A binder at this site on a bacterial HicA family toxin, from a type II toxin-antitoxin system, faces mixed chemistry. The target's strands present nonpolar I37, V48 and V50 among charges of both signs: R31, E45 and R47 on strands, E35 in a loop and R68 on a helix.

Target sequence: MLSRWNSSMLKNISSRDVASILAELGISLKRRGKEDIYAGEYGGESRVVVVPRNKKSIPKGTLSSIWRQAGINAKIADEIWRRIK

Starting nanobody: EVQLVESGGGLVQPGGSLRLSCAASGKTFSTNTMAWYRQAPGKGRELVAGIDTGGSTDYADSVKGRFTISRDNAKNTLYLQMNSLRPEDTAVYYCAALYLGFDLSHVSETDLVKYWGQGTLVTVSS

Computed backbone of the complex, before any changes:
Amino acid sequence: MLSRWNSSMLKNISSRDVASILAELGISLKRRGKEDIYAGEYGGESRVVVVPRNKKSIPKGTLSSIWRQAGINAKIADEIWRRIK
Amino acid sequence: EVQLVESGGGLVQPGGSLRLSCAASGKTFSTNTMAWYRQAPGKGRELVAGIDTGGSTDYADSVKGRFTISRDNAKNTLYLQMNSLRPEDTAVYYCAALYLGFDLSHVSETDLVKYWGQGTLVTVSS
Repeated sequence: MLSRWNSSMLKNISSRDVASILAELGISLKRRGKEDIYAGEYGGESRVVVVPRNKKSIPKGTLSSIWRQAGINAKIADEIWRRIK
Repeated sequence: EVQLVESGGGLVQPGGSLRLSCAASGKTFSTNTMAWYRQAPGKGRELVAGIDTGGSTDYADSVKGRFTISRDNAKNTLYLQMNSLRPEDTAVYYCAALYLGFDLSHVSETDLVKYWGQGTLVTVSS
């Protein structure tokens, strides 16, 4: 396998991986539905994050929206993921 | 401790106009996507209009061209200008603030509303 597949830890991020990253922020699953709703307090704010269910790899644009809803960005998400992976 | 309070509802004849206001207290909502919803008798709440933090707007098809949503962040106030009113616009109108980080693509999701106003009644009748 080429090392470029490991150059970004946010490649092929699943719904389950997102849940792990959100858990590090104190944002946990609150409700299942067509999409899952996560909630928690982060950065002095109540956060709600909508995550697609059962995705093996969430599209980059959708991940960007997830991070914004959580109050972080892709850089911070990557830092968290590198630590907990 | 945080309240959204609507005002400006009332009885108006078809073809008339009303301007609704929603004053926020206890917290500034300049960073929230905001919306107006309405609930007609016997129906669920439906989206009327939404406005994001950058001032971009979206409208239900039934009100496009007649209603205008706007916000004044300095006054912490949301507005709905309603023109060319019809009997089918009769409803209780609710101000709504979404959780942070959501844009217009989620404005129709009631589960993503953090704060609701108490509502103001608009009746359009001869």

Numbering is sequential along each chain and follows no antibody scheme. Structures and outcomes are computed, not measured, with binding judged by how a structure predictor scores the interface. Every substitution lies in the nanobody's CDR3 loop, and each mutant is made from and compared with the incumbent, the best design so far.

Binder G101 hydrogen-bonds through its backbone to target R68. What happens when G101K adds a long, positive side chain?

Result: The mutant is far inferior by the score. It has no reliable pose, possibly because lysine crowds the backbone contact or repels the arginine.

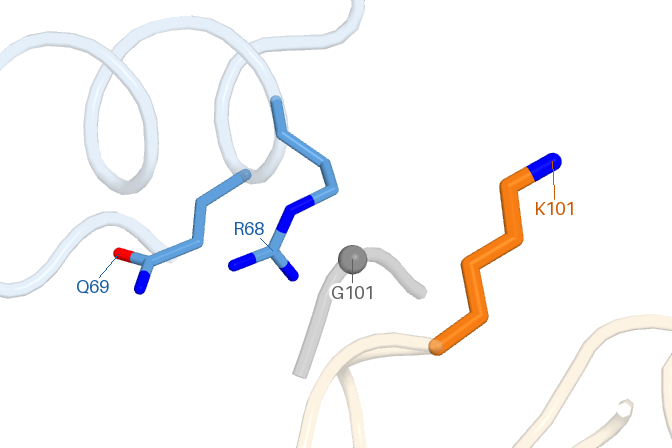
G101K laid onto the earlier pose, with the old residue gray, the new one orange, and target R68 and Q69 blue. Throughout, dashed lines are the polar contacts of just the one model drawn; the text follows the consensus of the predictions, so the two can differ.

How does the opposite charge, G101D, fare at the same backbone contact with target R68?

Result: Predicted binding is again far worse, and the pose is uncertain. Since both charges fail, the position probably needs glycine's small size or backbone flexibility.

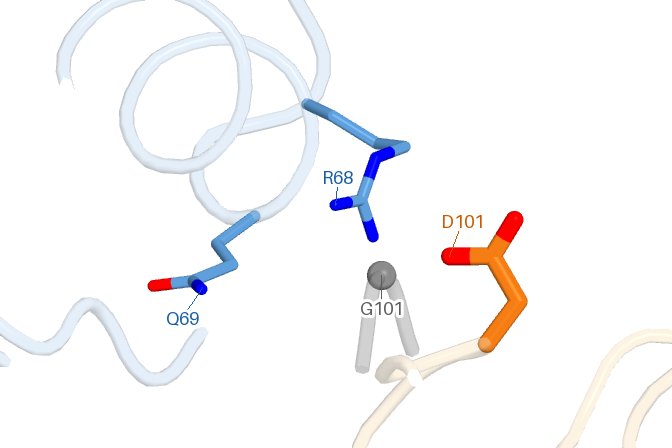
G101D laid onto the earlier pose, beside target R68 and Q69.

Binder F102 rests against target V48, V50 and Q69. What follows when F102A trims it to a methyl group?

Result: This mutant is predicted to bind worse. It cannot be placed with confidence, and alanine likely leaves too much nonpolar surface uncovered.

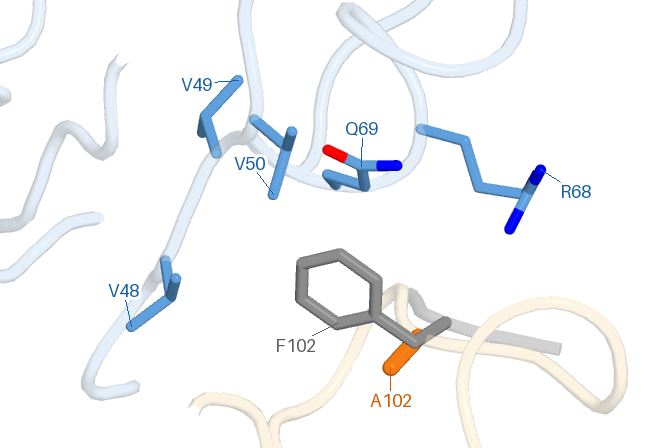
F102A laid onto the earlier pose, near target V48, V50 and Q69.

What if F102I exchanges that ring, with its contacts to target V48, V50 and Q69, for a branched aliphatic chain?

Result: Far superior by the score, F102I becomes the incumbent. Isoleucine keeps the V48 and Q69 contacts. Binder H106 now touches target V50 and hydrogen-bonds to target E35, while binder E109 gains a salt bridge to target R31. The smaller side chain may let the rest of the loop settle.

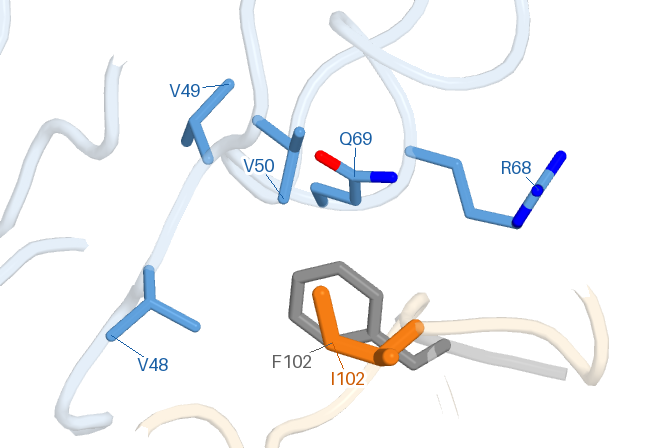
F102I with target V48, V50 and Q69.

In the starting design, binder Y99 lies against target S46 and V48. How does another aromatic-to-aliphatic substitution, Y99I, fare?

Result: The mutant is predicted to bind far worse. No dependable pose emerges, but this surface may need a flat ring.

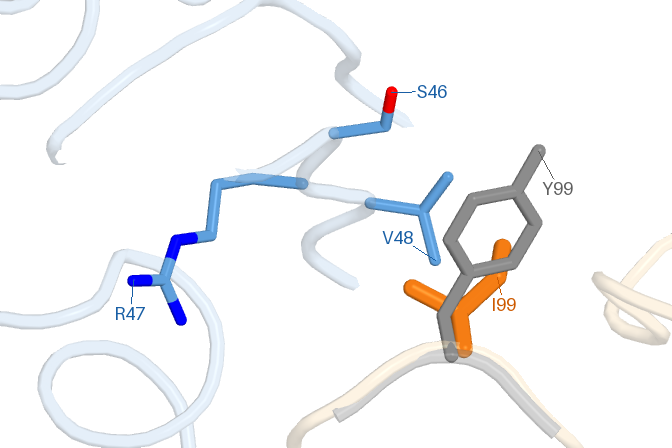
Y99I laid onto the earlier pose, beside target S46, R47 and V48.

What does Y99H do, putting a smaller ring where tyrosine meets target S46 and V48?

Result: The score is about level, and Y99 stays. Histidine touches only V48, and binder I102 loses its own contact with that valine. Histidine's tolerance here, set against isoleucine's failure, suggests that ring shape matters more than hydrophobicity.

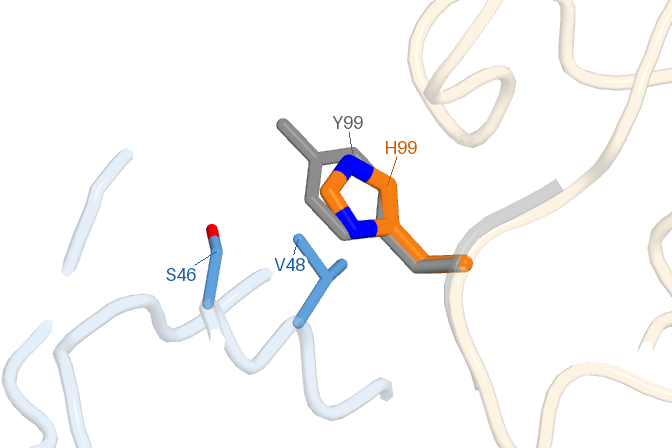
Y99H with target S46 and V48.

Binder I102 contacts target V48 and Q69. Does it matter that I102L moves the branch point one carbon outward?

Result: Leucine is inferior by the score. It retains only Q69, and binder H106 loses target E35 and V50. The two isomers are equal in size, so shape is the likely cause.

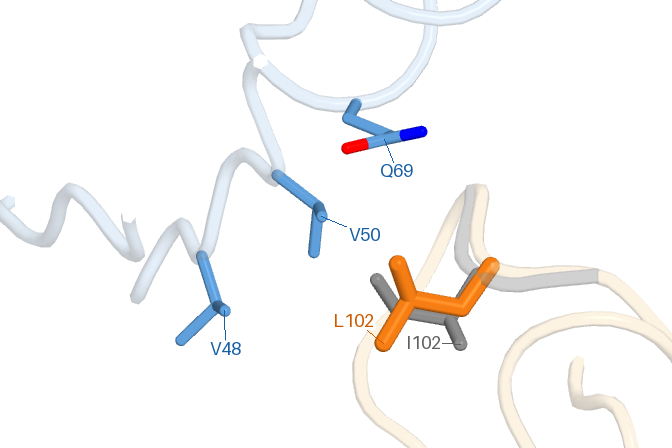
I102L with target V48, V50 and Q69.

In the incumbent, binder K114 forms a salt bridge with target E45. What comes of K114R, which spreads the charge over a flat guanidinium group?

Result: Predicted binding is better, and K114R is carried forward. Arginine lies against target S46 and gives up the salt bridge. Its broad end may fit that surface, though the contacts alone do not explain the gain.

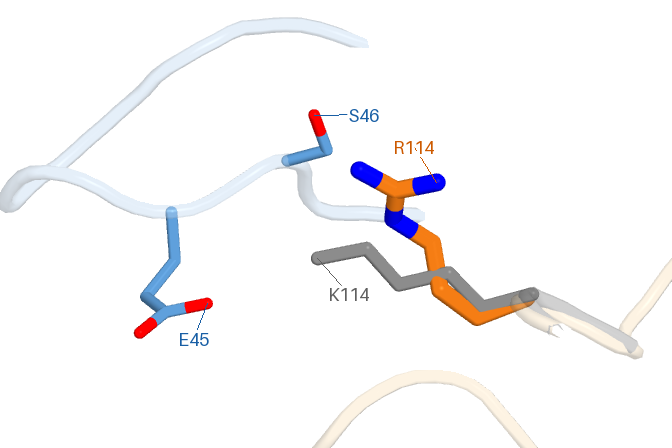
K114R with target E45 and S46.

What happens when I102G removes the side chain touching target V48 and Q69?

Result: By the score, the mutant is far inferior. Its placement is uncertain, plausibly because glycine both sacrifices packing and loosens the loop.

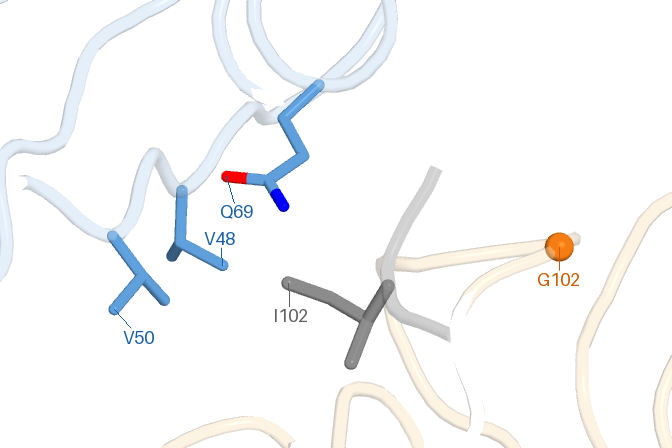
I102G laid onto the earlier pose, near target V48, V50 and Q69.

Binder R114 leans on target S46. How does the shorter, mostly neutral side chain of R114H compare?

Result: Predicted binding is essentially unchanged, so R114 remains. Histidine only grazes S46, suggesting that neither close packing nor a full positive charge is essential here.

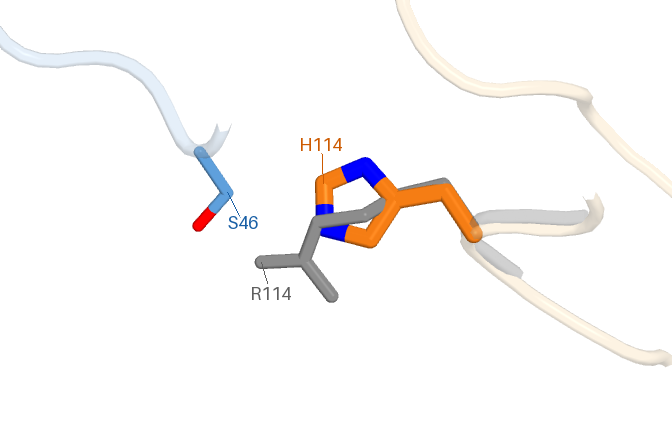
R114H with target S46.

Binder H106 hydrogen-bonds to target E35 and covers target V50. What is the effect of H106S, which offers a small hydroxyl side chain?

Result: Serine is predicted to bind far worse and yields no trustworthy pose. It is probably too short to serve both partners.

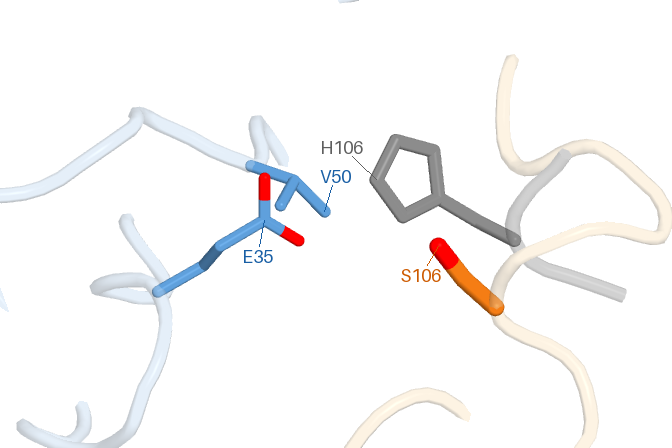
H106S with target E35 and V50.

Binder L112 sits on target I37 and V50. How does this nonpolar patch respond to the larger side chain of L112F?

Result: The mutant is far inferior by the score. Phenylalanine keeps both contacts and adds target V48, but binder E109 loses its salt bridge to target R31. The extra bulk may displace the neighbouring stretch of loop.

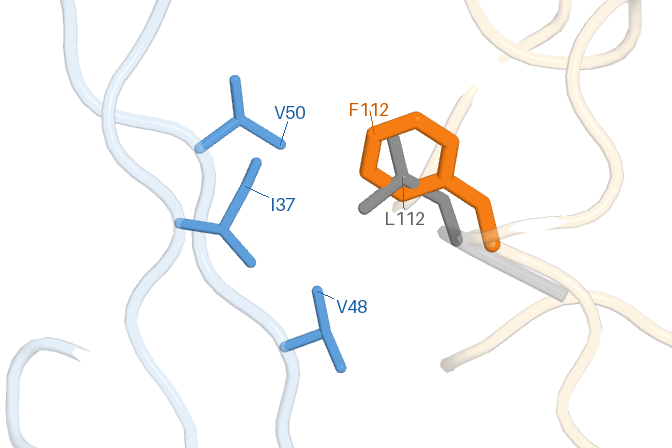
L112F with target I37, V48 and V50.

Binder D111 also pairs with target R31. What changes when D111E lengthens this acid by one carbon?

Result: The two designs score about alike, and D111 is kept. Glutamate holds the salt bridge and reaches target I37, while binder E109 loses its bridge to R31. Gain and loss may cancel.

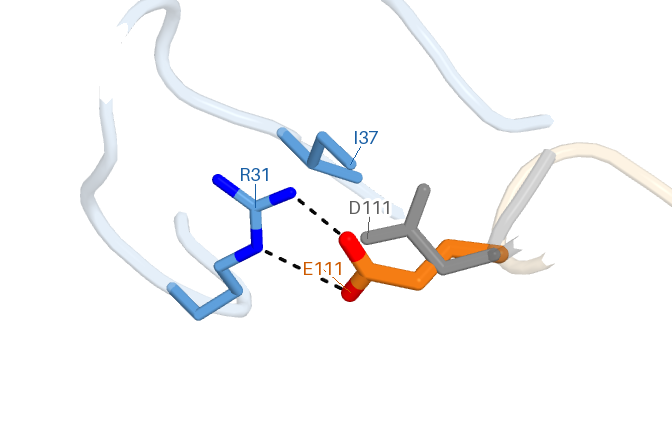
D111E with target R31 and I37.

Binder L100 rests against target E45. What does the phenol ring of L100Y do here?

Result: The prediction is for worse binding. Tyrosine lies against target R68 instead, and binder D103 loses its salt bridge to that arginine. The ring contact seems a poor trade for the charge pair.

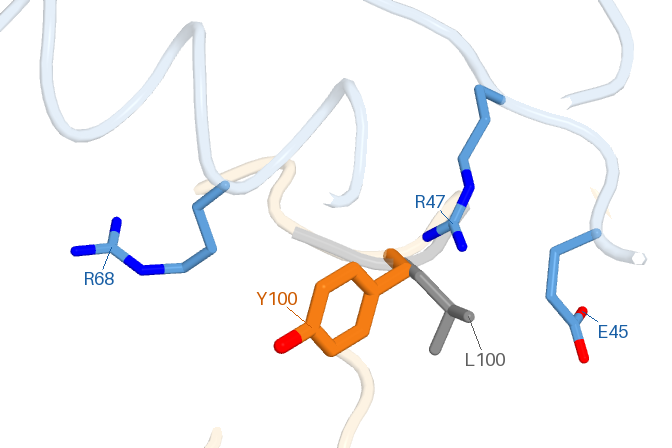
L100Y with target E45, R47 and R68.

I102T keeps branching at the beta carbon but makes the side chain facing target V48 and Q69 smaller and polar. How does it fare?

Result: Threonine is far inferior by the score. It loses V48 and merely brushes Q69. Binder H106 also loses its hydrogen bond to target E35, and binder L112 leaves target I37. Branching apparently needs enough nonpolar bulk to go with it.

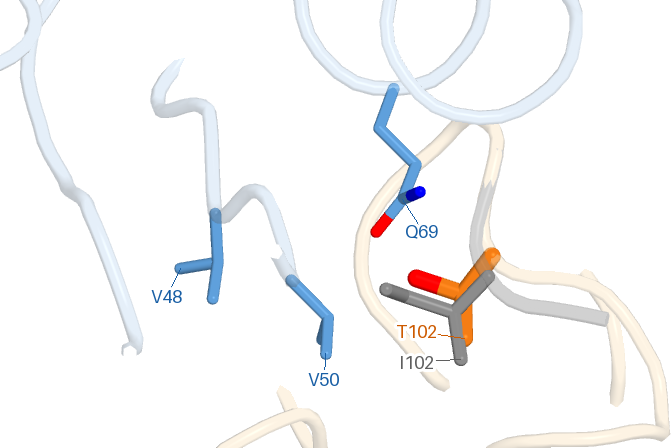
I102T with target V48, V50 and Q69.

Binder E109 bridges to target R31 and lies near target E35. What follows when E109D shortens it?

Result: The mutant is predicted to bind better and becomes the incumbent. Aspartate keeps the bridge without the close approach to E35, which likely eases repulsion between the acids. Binder Y99 also gains contact with target R47.

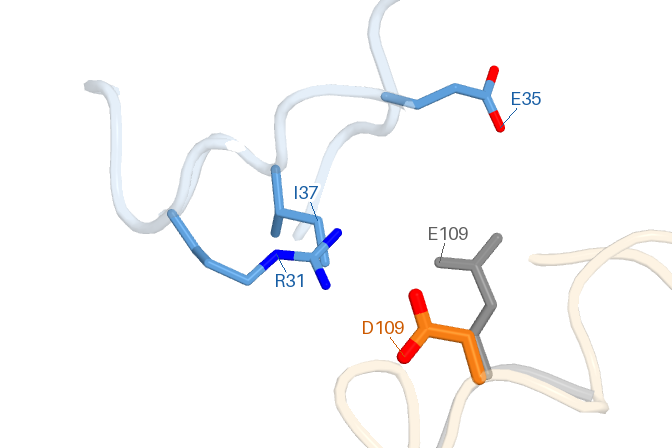
E109D with target R31, E35 and I37.

What happens when H106Y puts a larger polar ring where histidine meets target E35 and V50?

Result: Tyrosine is inferior by the score, so H106 stays. Both the hydrogen bond and the packing persist, leaving the drop unexplained by contacts. The longer side chain may fit less comfortably.

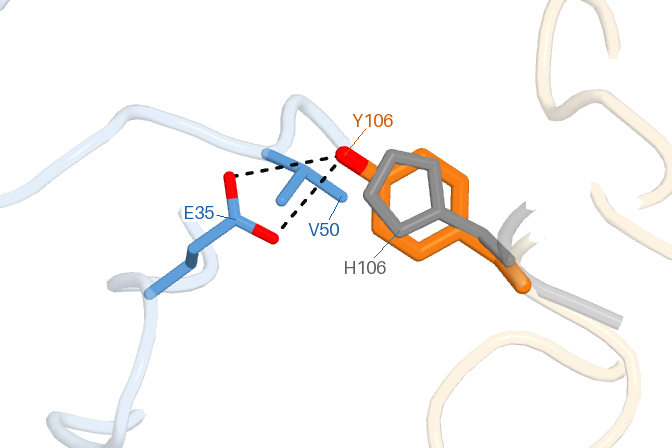
H106Y with target E35 and V50.

The best design overall carries F102I, K114R and E109D. It is far superior to the start by the score, and its interface is predicted with confidence.

Final sequence: EVQLVESGGGLVQPGGSLRLSCAASGKTFSTNTMAWYRQAPGKGRELVAGIDTGGSTDYADSVKGRFTISRDNAKNTLYLQMNSLRPEDTAVYYCAALYLGIDLSHVSDTDLVRYWGQGTLVTVSS

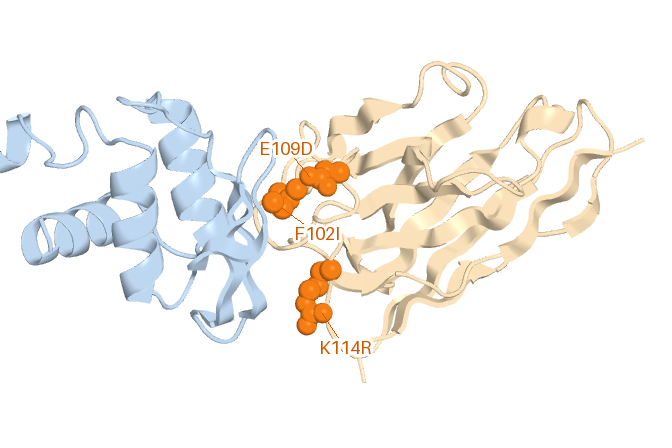
The final complex, with the target pale blue, the binder pale orange and the side chains that differ from the start as orange spheres.

The predictions favor a CDR3 that covers the target's nonpolar strand residues with closely sized side chains. That means isoleucine at binder position 102 against target V48 and Q69, leucine at 112 over target I37, V48 and V50, and histidine at 106 spanning target V50 and E35. They also favor a flat ring at 99 and glycine at 101, whose backbone bonds to target R68.

Around this core, binder D109 and D111 pair with target R31, binder D103 with target R68, and binder K27 with target E45, although D103 and K27 are never varied. The shorter acid is preferred at 109, either acid serves at 111, and arginine or histidine suits 114. The predictions disfavor charged side chains at 101, small, polar or differently shaped ones at 102, serine or tyrosine at 106, and the aromatic replacements at 100 and 112, each of which comes with the loss of a salt bridge elsewhere in the loop.